# Nanobody substitutions against the MEMO1 family protein tag-253

The target is tag-253, a MEMO1 family protein from a rhabditid nematode, identified by orthology to a C. elegans protein. The sequence used here may be a single domain.

Target sequence: SSSRQTNYGKIFAKYVADPRNLFVISSDFCHWGKRFHFTPYEHNTGIPIHEQIAALDKQGMEAISCLEPGAFNEYLKKTQNTICGRNPISVMLQAAEHFRQMNNHSAELRFLRYSQSNQCRSLSDSSVSYAAGALFINPRH

The site spans one face of a helix, the loop leading into it, and a neighboring strand with its adjoining loop. The binder is a 113-residue nanobody.

Starting design: QVQLQESGGGLVQPGGSLRLSCAASGTISSLDFAGWYRQAPGKERELVASILLEDTINYAESVEGRFTISRDNVKNTLYLQMNSLKPEDTAMYYCRDIVSKSWGQGTQVTVSS

A model of the two together, with the target as the first chain:
């Protein structure tokens, strides 16, 4: 909706005014459901499926935010999360590591928005998760 | 390790207000993915409100328009402002980092005339 787009614009505007270099990053995260052949879920916990999906994706965001390409690869091996943007994210992580080593720059990645196409509550539901973030690259002084 | 402490519950008349607080301690640095849950006598725990990252907020239909979730990242504290309270809001209220699998002791909210 337009009000959602306006709120999204307000969030990113405060980061665009930052004198650091800024790169906007977005990706699909978990594709959950029988149609995607991916339905991990802990029974009898009192925790809704959609929250378990969000927890899985948060762990992925943490692995990406540490800016170590190996950490994200290990996360993917352990969880087999169905992140559609895994290859572009891995390339971005390799590039960020390369720039830090060669150009004496610091880098910080911050996820700013996460949403799900719907809230899964049973094994018959499906959803796609989405996340957006910002990568800040600054020259070291 | 993460420790969460709920507070702010109490006895209140219908139509009244309470503000619940959840203080995070230990090694946790933020409550980026967090929420409030409640369990009324004889019922299962249910999500009341969640706040995910900067601006994604969800509310249960039964509380929308009356409750407001917010987060203070400097104080590492999650809040639930509860207005226009009804007897059916009576429950034990819990806060939770969404990655955690454990529950604290909670804070009791009782709405009774």

Numbering is sequential along each chain and follows no antibody scheme. All structures and effects described here come from a model and have not been verified by experiment. Each mutant is built on, and compared with, the best design so far, called the reference.

## 1. F33Y

In the nanobody's CDR1, Phe33 lies between the target's helix and strand, against Ala54, Lys58, Met61 and Tyr114. The substitution adds a hydroxyl to its ring.

Computed binding goes down sharply, and the mutant has no reliable docked position. The hydroxyl may lack room or a hydrogen-bond partner in this largely nonpolar spot. The starting design remains the reference.

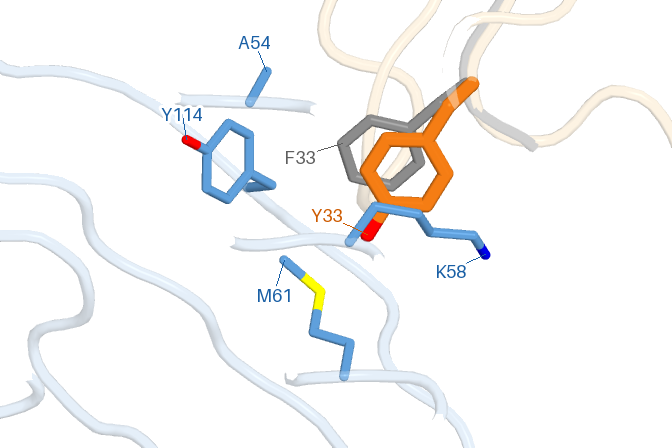
F33Y overlaid on the reference pose near target Ala54, Lys58, Met61 and Tyr114, with the old side chain gray, the new one orange and target residues blue. Only one of the repeated predictions is pictured each time, with dashes for its possible hydrogen bonds; the text follows the consensus of the predictions, so the two can differ.

## 2. T56N

Thr56 of CDR2 hydrogen-bonds to the backbone of target Tyr114. Here an amide replaces its branched, hydroxyl-bearing side chain.

The mutant comes out ahead in the prediction and becomes the reference. Asn56 bonds to the same backbone, so no new contact explains the gain. An amide may meet the strand with better geometry.

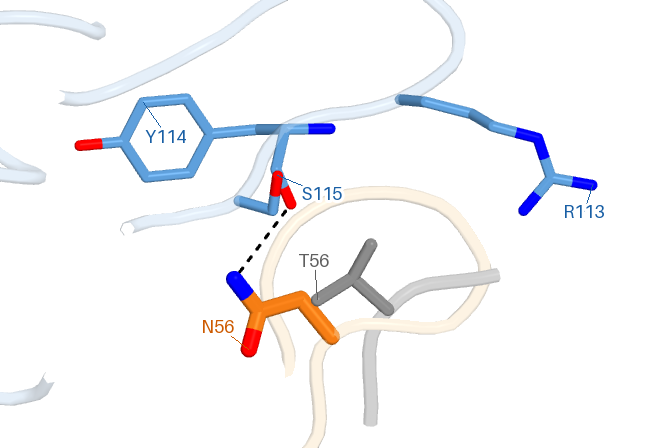
T56N beside target Arg113, Tyr114 and Ser115.

## 3. V99A

Val99 in CDR3 rests against Ala55 and Lys58 of the target helix. Alanine trims it to a single methyl group.

The substitution is predicted to be neutral and is not kept. Ala99 still touches Lys58, loses Ala55 and makes a backbone hydrogen bond to target Gln59. The salt bridge to Lys58 passes from nanobody Asp97 to Asp32, while Phe33 replaces Ile98 against target Ala54. These exchanges seem to balance.

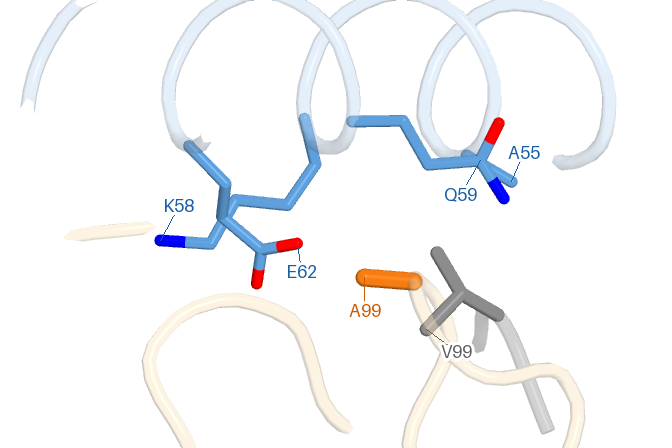
V99A with target Ala55, Lys58, Gln59 and Glu62.

## 4. F33Y

Tyrosine is tried at position 33 again, now alongside Asn56. In this reference, the nanobody's Phe33 contacts target Lys58, Met61 and Tyr114.

The mutant falls far behind in the prediction, again without a dependable pose. The CDR2 change evidently does not make the hydroxyl easier to accommodate, and Phe33 stays.

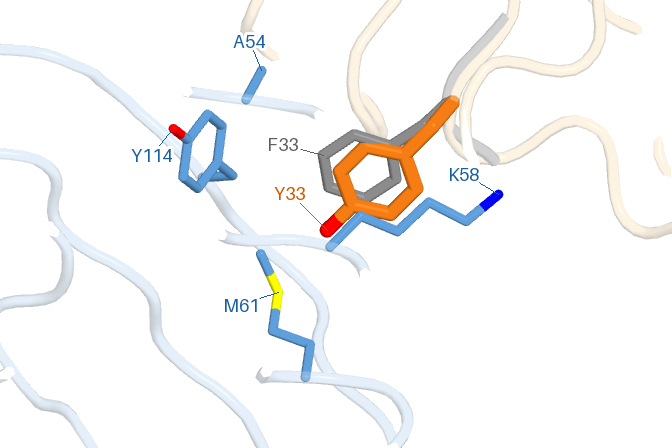
F33Y superimposed on the reference pose, with target Ala54, Lys58, Met61 and Tyr114.

## 5. D97N

Asp97 of CDR3 forms a salt bridge with target Lys58. Asparagine has a similar shape but no charge.

Computed binding is essentially unchanged, and the reference stands. Asn97 makes no lasting contact with the target, but nanobody Asp32 takes over the salt bridge. Having a second acid within reach of Lys58 probably makes Asp97 dispensable.

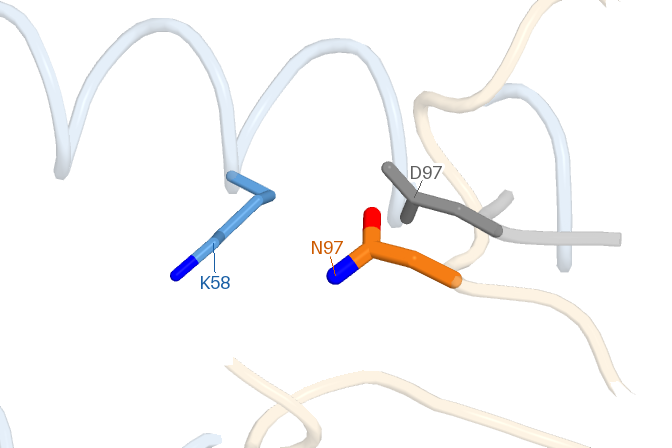
D97N near target Lys58.

## 6. F33S

The ring of nanobody Phe33, which leans on target Lys58, Met61 and Tyr114, gives way to a small, polar serine.

This is expected to reduce affinity greatly, and the model cannot place the mutant with confidence. Serine presumably leaves the space between helix and strand unfilled. Phe33 is retained.

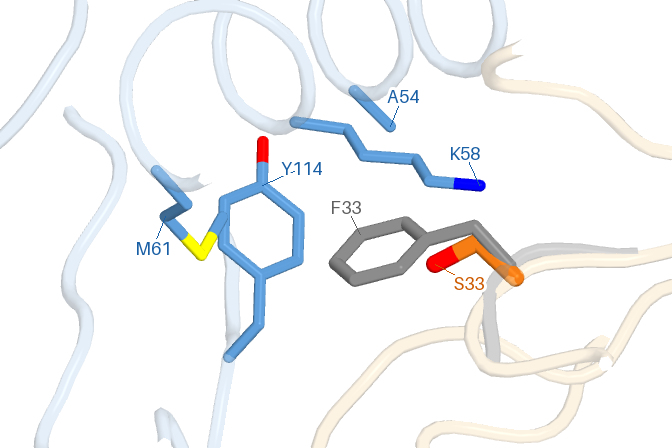
F33S laid over the reference pose, among target Ala54, Lys58, Met61 and Tyr114.

## 7. L53I

Leu53 in CDR2 lies along the target strand, touching Phe111, Leu112, Arg113 and Tyr114. Isoleucine keeps its size but moves the branch next to the backbone.

Computed binding goes down, so leucine stays. Ile53 holds the first three contacts but misses Tyr114. The salt bridge to Arg113 shifts from nanobody Asp55 to Glu54, and Val99 picks up target Gln59. The loss suggests that shape matters here as well as hydrophobicity.

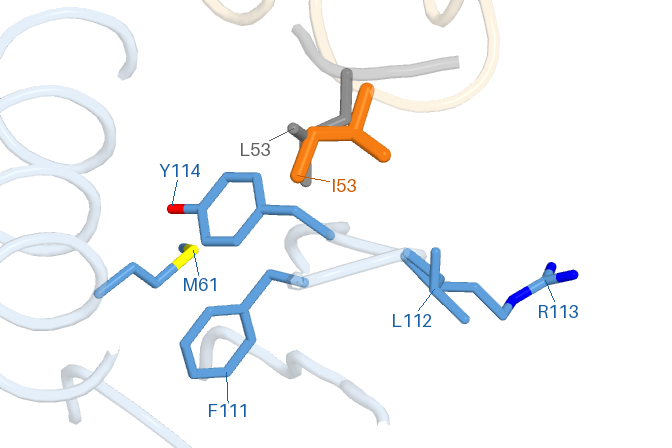
L53I against target Met61 and the strand from Phe111 to Tyr114.

## 8. L52E

Leu52, also in CDR2, sits against target Tyr114. Glutamate puts a negative charge in its place.

The substitution is predicted to be strongly deleterious, with no well-defined complex, and is dropped. A carboxylate would be costly to bury against the aromatic ring, and nearby target Glu51 may repel it.

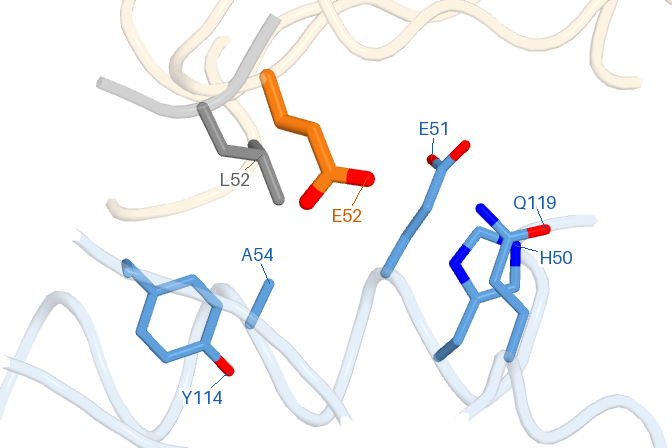
L52E with target His50, Glu51, Ala54, Tyr114 and Gln119.

## 9. I98V

Ile98 of CDR3 meets the target helix at Glu51, Ala54 and Ala55. Valine is one carbon shorter.

The change is expected to enhance affinity, and this mutant, which also carries Asn56, becomes the reference. Val98 contacts Ala55 and Lys58. Elsewhere, nanobody Phe33 gains target Ala54, framework Tyr37 gains Ile47, and Val99 gains Gln59. The smaller side chain may let the surrounding surface settle closer to the helix.

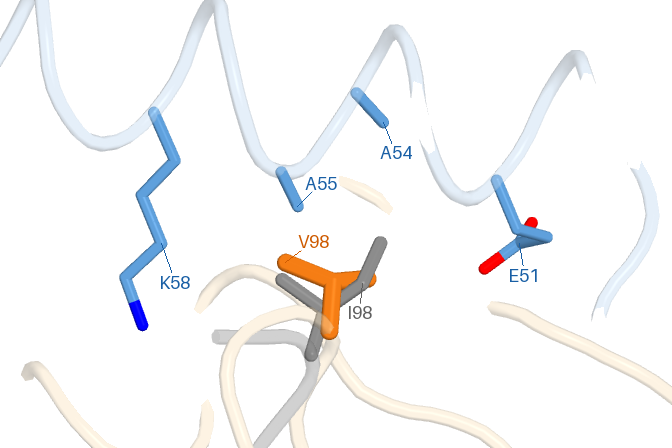
I98V beside target Glu51, Ala54, Ala55 and Lys58.

## 10. L53G

Glycine removes the side chain of nanobody Leu53, which spans the target strand from Phe111 to Tyr114.

Computed binding drops steeply, and the reference is unchanged. Gly53 has no stable target contact. Although Leu52 gains target Ala54, CDR3 loosens: Val98 loses Lys58, and Val99 loses Ala55 and Gln59. Leu53 thus appears to help position the whole nanobody.

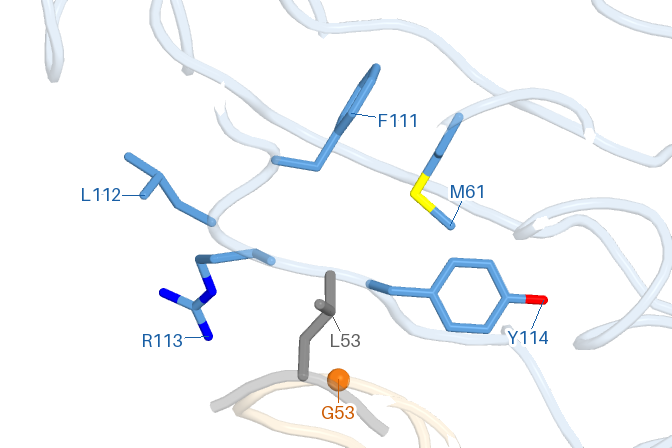
L53G facing target Met61 and Phe111 through Tyr114.

## 11. L53W

The same leucine, lying against target Phe111 through Tyr114, is exchanged for the large aromatic tryptophan.

The mutant trails by a wide margin in the prediction and yields no trustworthy pose. The rigid indole is probably too bulky for a space that fits leucine, so Leu53 remains.

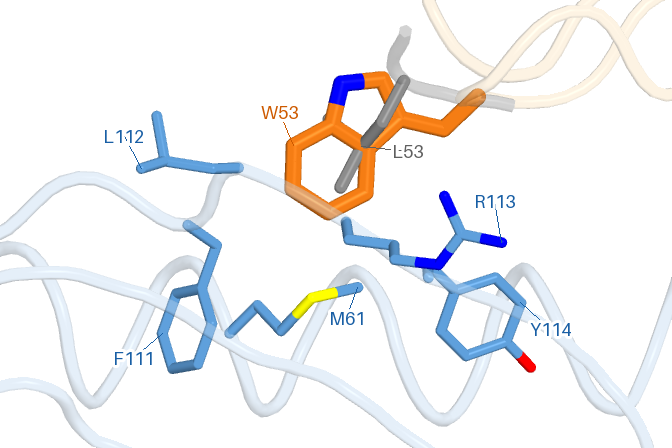
L53W with target Met61, Phe111, Leu112, Arg113 and Tyr114.

## 12. N56S

Nanobody Asn56 hydrogen-bonds to the backbone of target Tyr114. Serine offers a hydroxyl on a shorter side chain.

This substitution is predicted to be deleterious and is not carried forward. Ser56 keeps the hydrogen bond, while Phe33 loses target Ala54. Both serine and threonine now trail asparagine, hinting that the amide's reach or geometry suits the strand, though the contacts do not settle why.

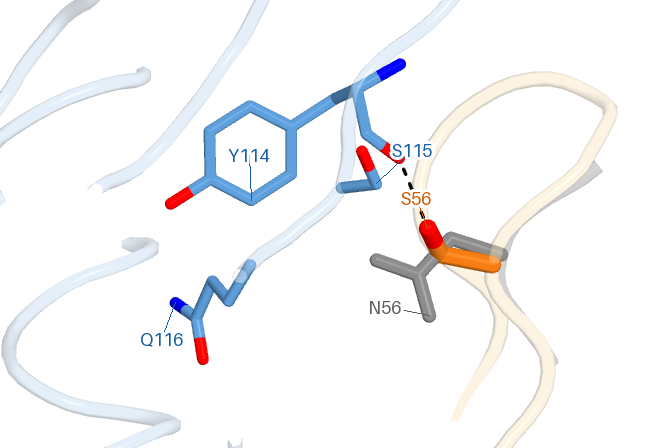
N56S next to target Tyr114, Ser115 and Gln116.

## 13. L52I

Leu52, the CDR2 residue resting on target Tyr114, becomes its isomer isoleucine.

The mutant comes out behind in the prediction, and Leu52 is kept. Ile52 only grazes Tyr114. In the framework, Leu47 loses target Pro48 and Glu51, and Tyr37 trades target Ile47 for a hydrogen bond to Glu51. New contacts from the nanobody's Ser30 backbone to Lys58 and from its Glu54 to Leu112 apparently do not compensate. Branching near the backbone may keep the side chain from reaching the tyrosine properly.

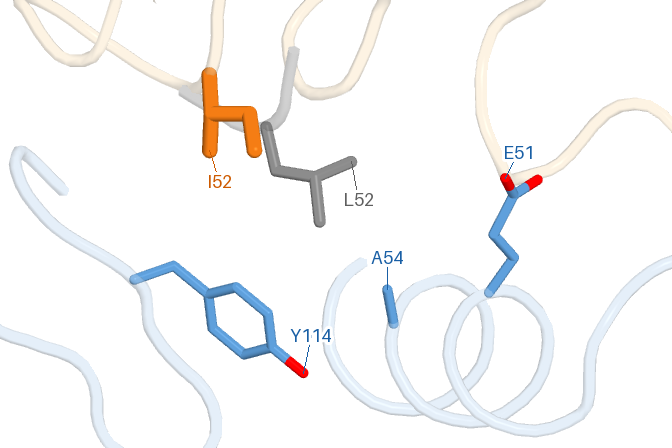
L52I near target Glu51, Ala54 and Tyr114.

## 14. L53H

Histidine brings a polar ring to nanobody position 53, where leucine contacts target Phe111 through Tyr114.

A large fall in affinity is expected, and no convincing binding mode emerges. The flat imidazole likely matches neither the shape nor the nonpolar character of the leucine contact. The reference holds.

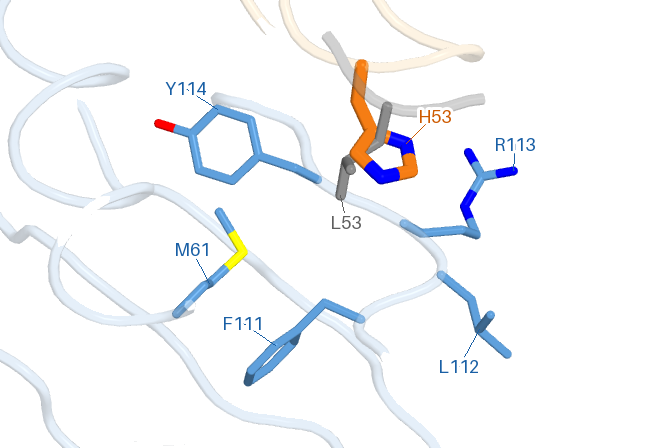
L53H alongside target Met61 and Phe111 through Tyr114.

## 15. L52F

Nanobody Leu52, whose target contact is Tyr114, is enlarged to phenylalanine.

The two designs come out about level in the prediction, so leucine stays. Phe52 keeps Tyr114 and also reaches target Glu51 and Ala54. There seems to be room for a larger nonpolar group, but the added contacts bring no clear computed benefit.

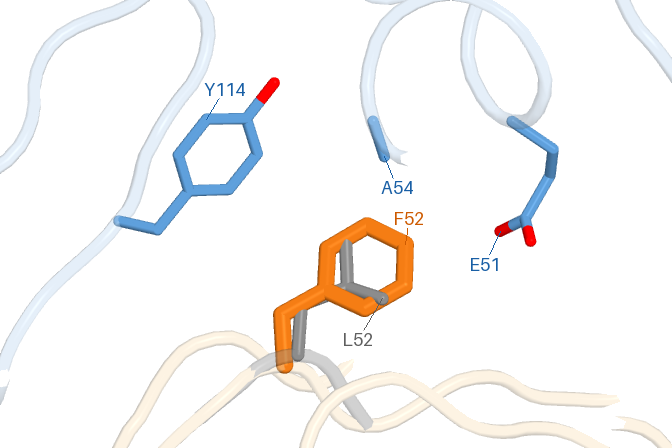
L52F among target Glu51, Ala54 and Tyr114.

## 16. L53R

A long, positively charged arginine replaces nanobody Leu53 and its contacts with target Phe111 through Tyr114.

Computed binding goes far down, the pose is left uncertain, and the substitution is discarded. The charge would probably be partly buried, and close to the like charge of target Arg113.

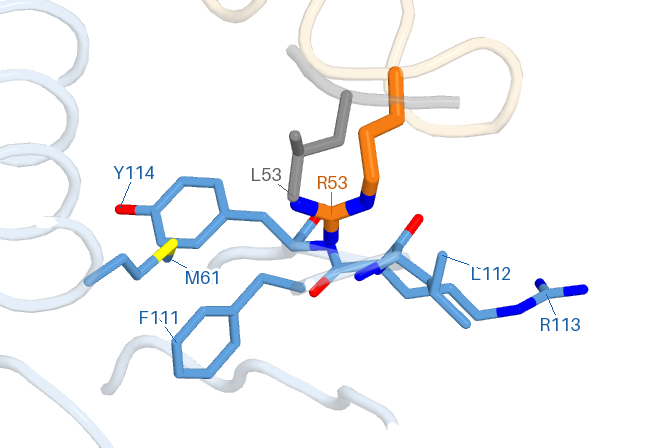
L53R overlaid on the reference pose, with target Met61 and Phe111 through Tyr114.

## 17. F33I

Nanobody Phe33 contacts target Ala54, Lys58, Met61 and Tyr114. Isoleucine keeps the position hydrophobic but removes the ring.

The change is predicted to be highly deleterious, with no reliable placement on the target, so Phe33 remains. Together with the tyrosine and serine mutants, this suggests a need for a flat, fully nonpolar ring.

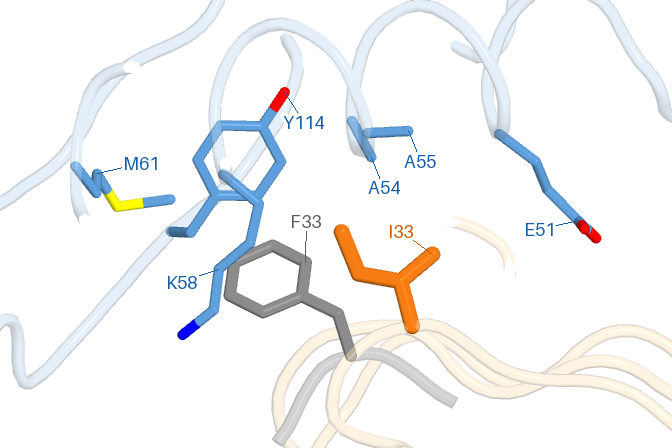
F33I with target Glu51, Ala54, Ala55, Lys58, Met61 and Tyr114.

## The final design

The best design is mutant 9, which carries T56N and I98V. It comes out far ahead of the starting design in the prediction, although confidence in its modelled interface is only moderate.

Final sequence: QVQLQESGGGLVQPGGSLRLSCAASGTISSLDFAGWYRQAPGKERELVASILLEDNINYAESVEGRFTISRDNVKNTLYLQMNSLKPEDTAMYYCRDVVSKSWGQGTQVTVSS

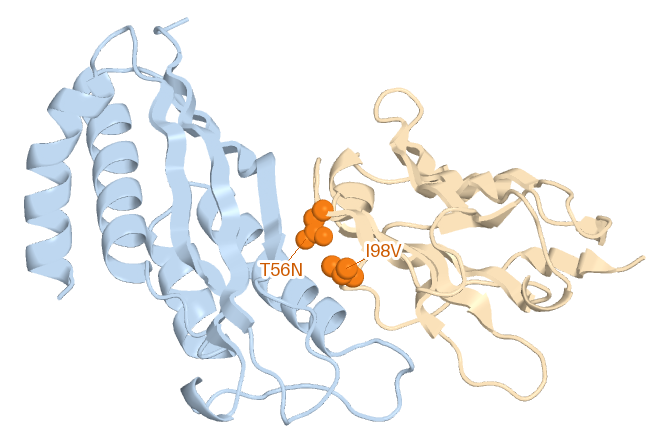
The whole final complex, with the target pale blue, the nanobody pale orange and the side chains that differ from the start as orange spheres.

## What the predictions favor

The predictions favor a closely fitted nonpolar core. Nanobody position 33 calls for phenylalanine, lodged among target Ala54, Lys58, Met61 and Tyr114, and position 53 for leucine along the target strand from Phe111 to Tyr114. Every replacement tried at either position lowers computed binding. Position 52 needs a hydrophobic side chain that reaches Tyr114, and leucine and phenylalanine serve about equally.

Around that core, asparagine is preferred to threonine or serine at position 56 for bonding to the Tyr114 backbone, and valine to isoleucine at 98 against the helix. Position 99 tolerates alanine, and 97 can lose its charge, probably because nanobody Asp32 can pair with Lys58 instead. The final model also places framework Tyr37, Leu47 and Trp103 on the target's Ile47–Pro48 loop, with polar links from nanobody Ser50, Asp55 and Asn58 to target Glu51, Arg113 and Gln119, respectively. None of those nanobody positions is varied here.

The predictions argue against charged or polar groups in the core, isoleucine at 52 or 53, and side chains much smaller or larger than leucine at 53.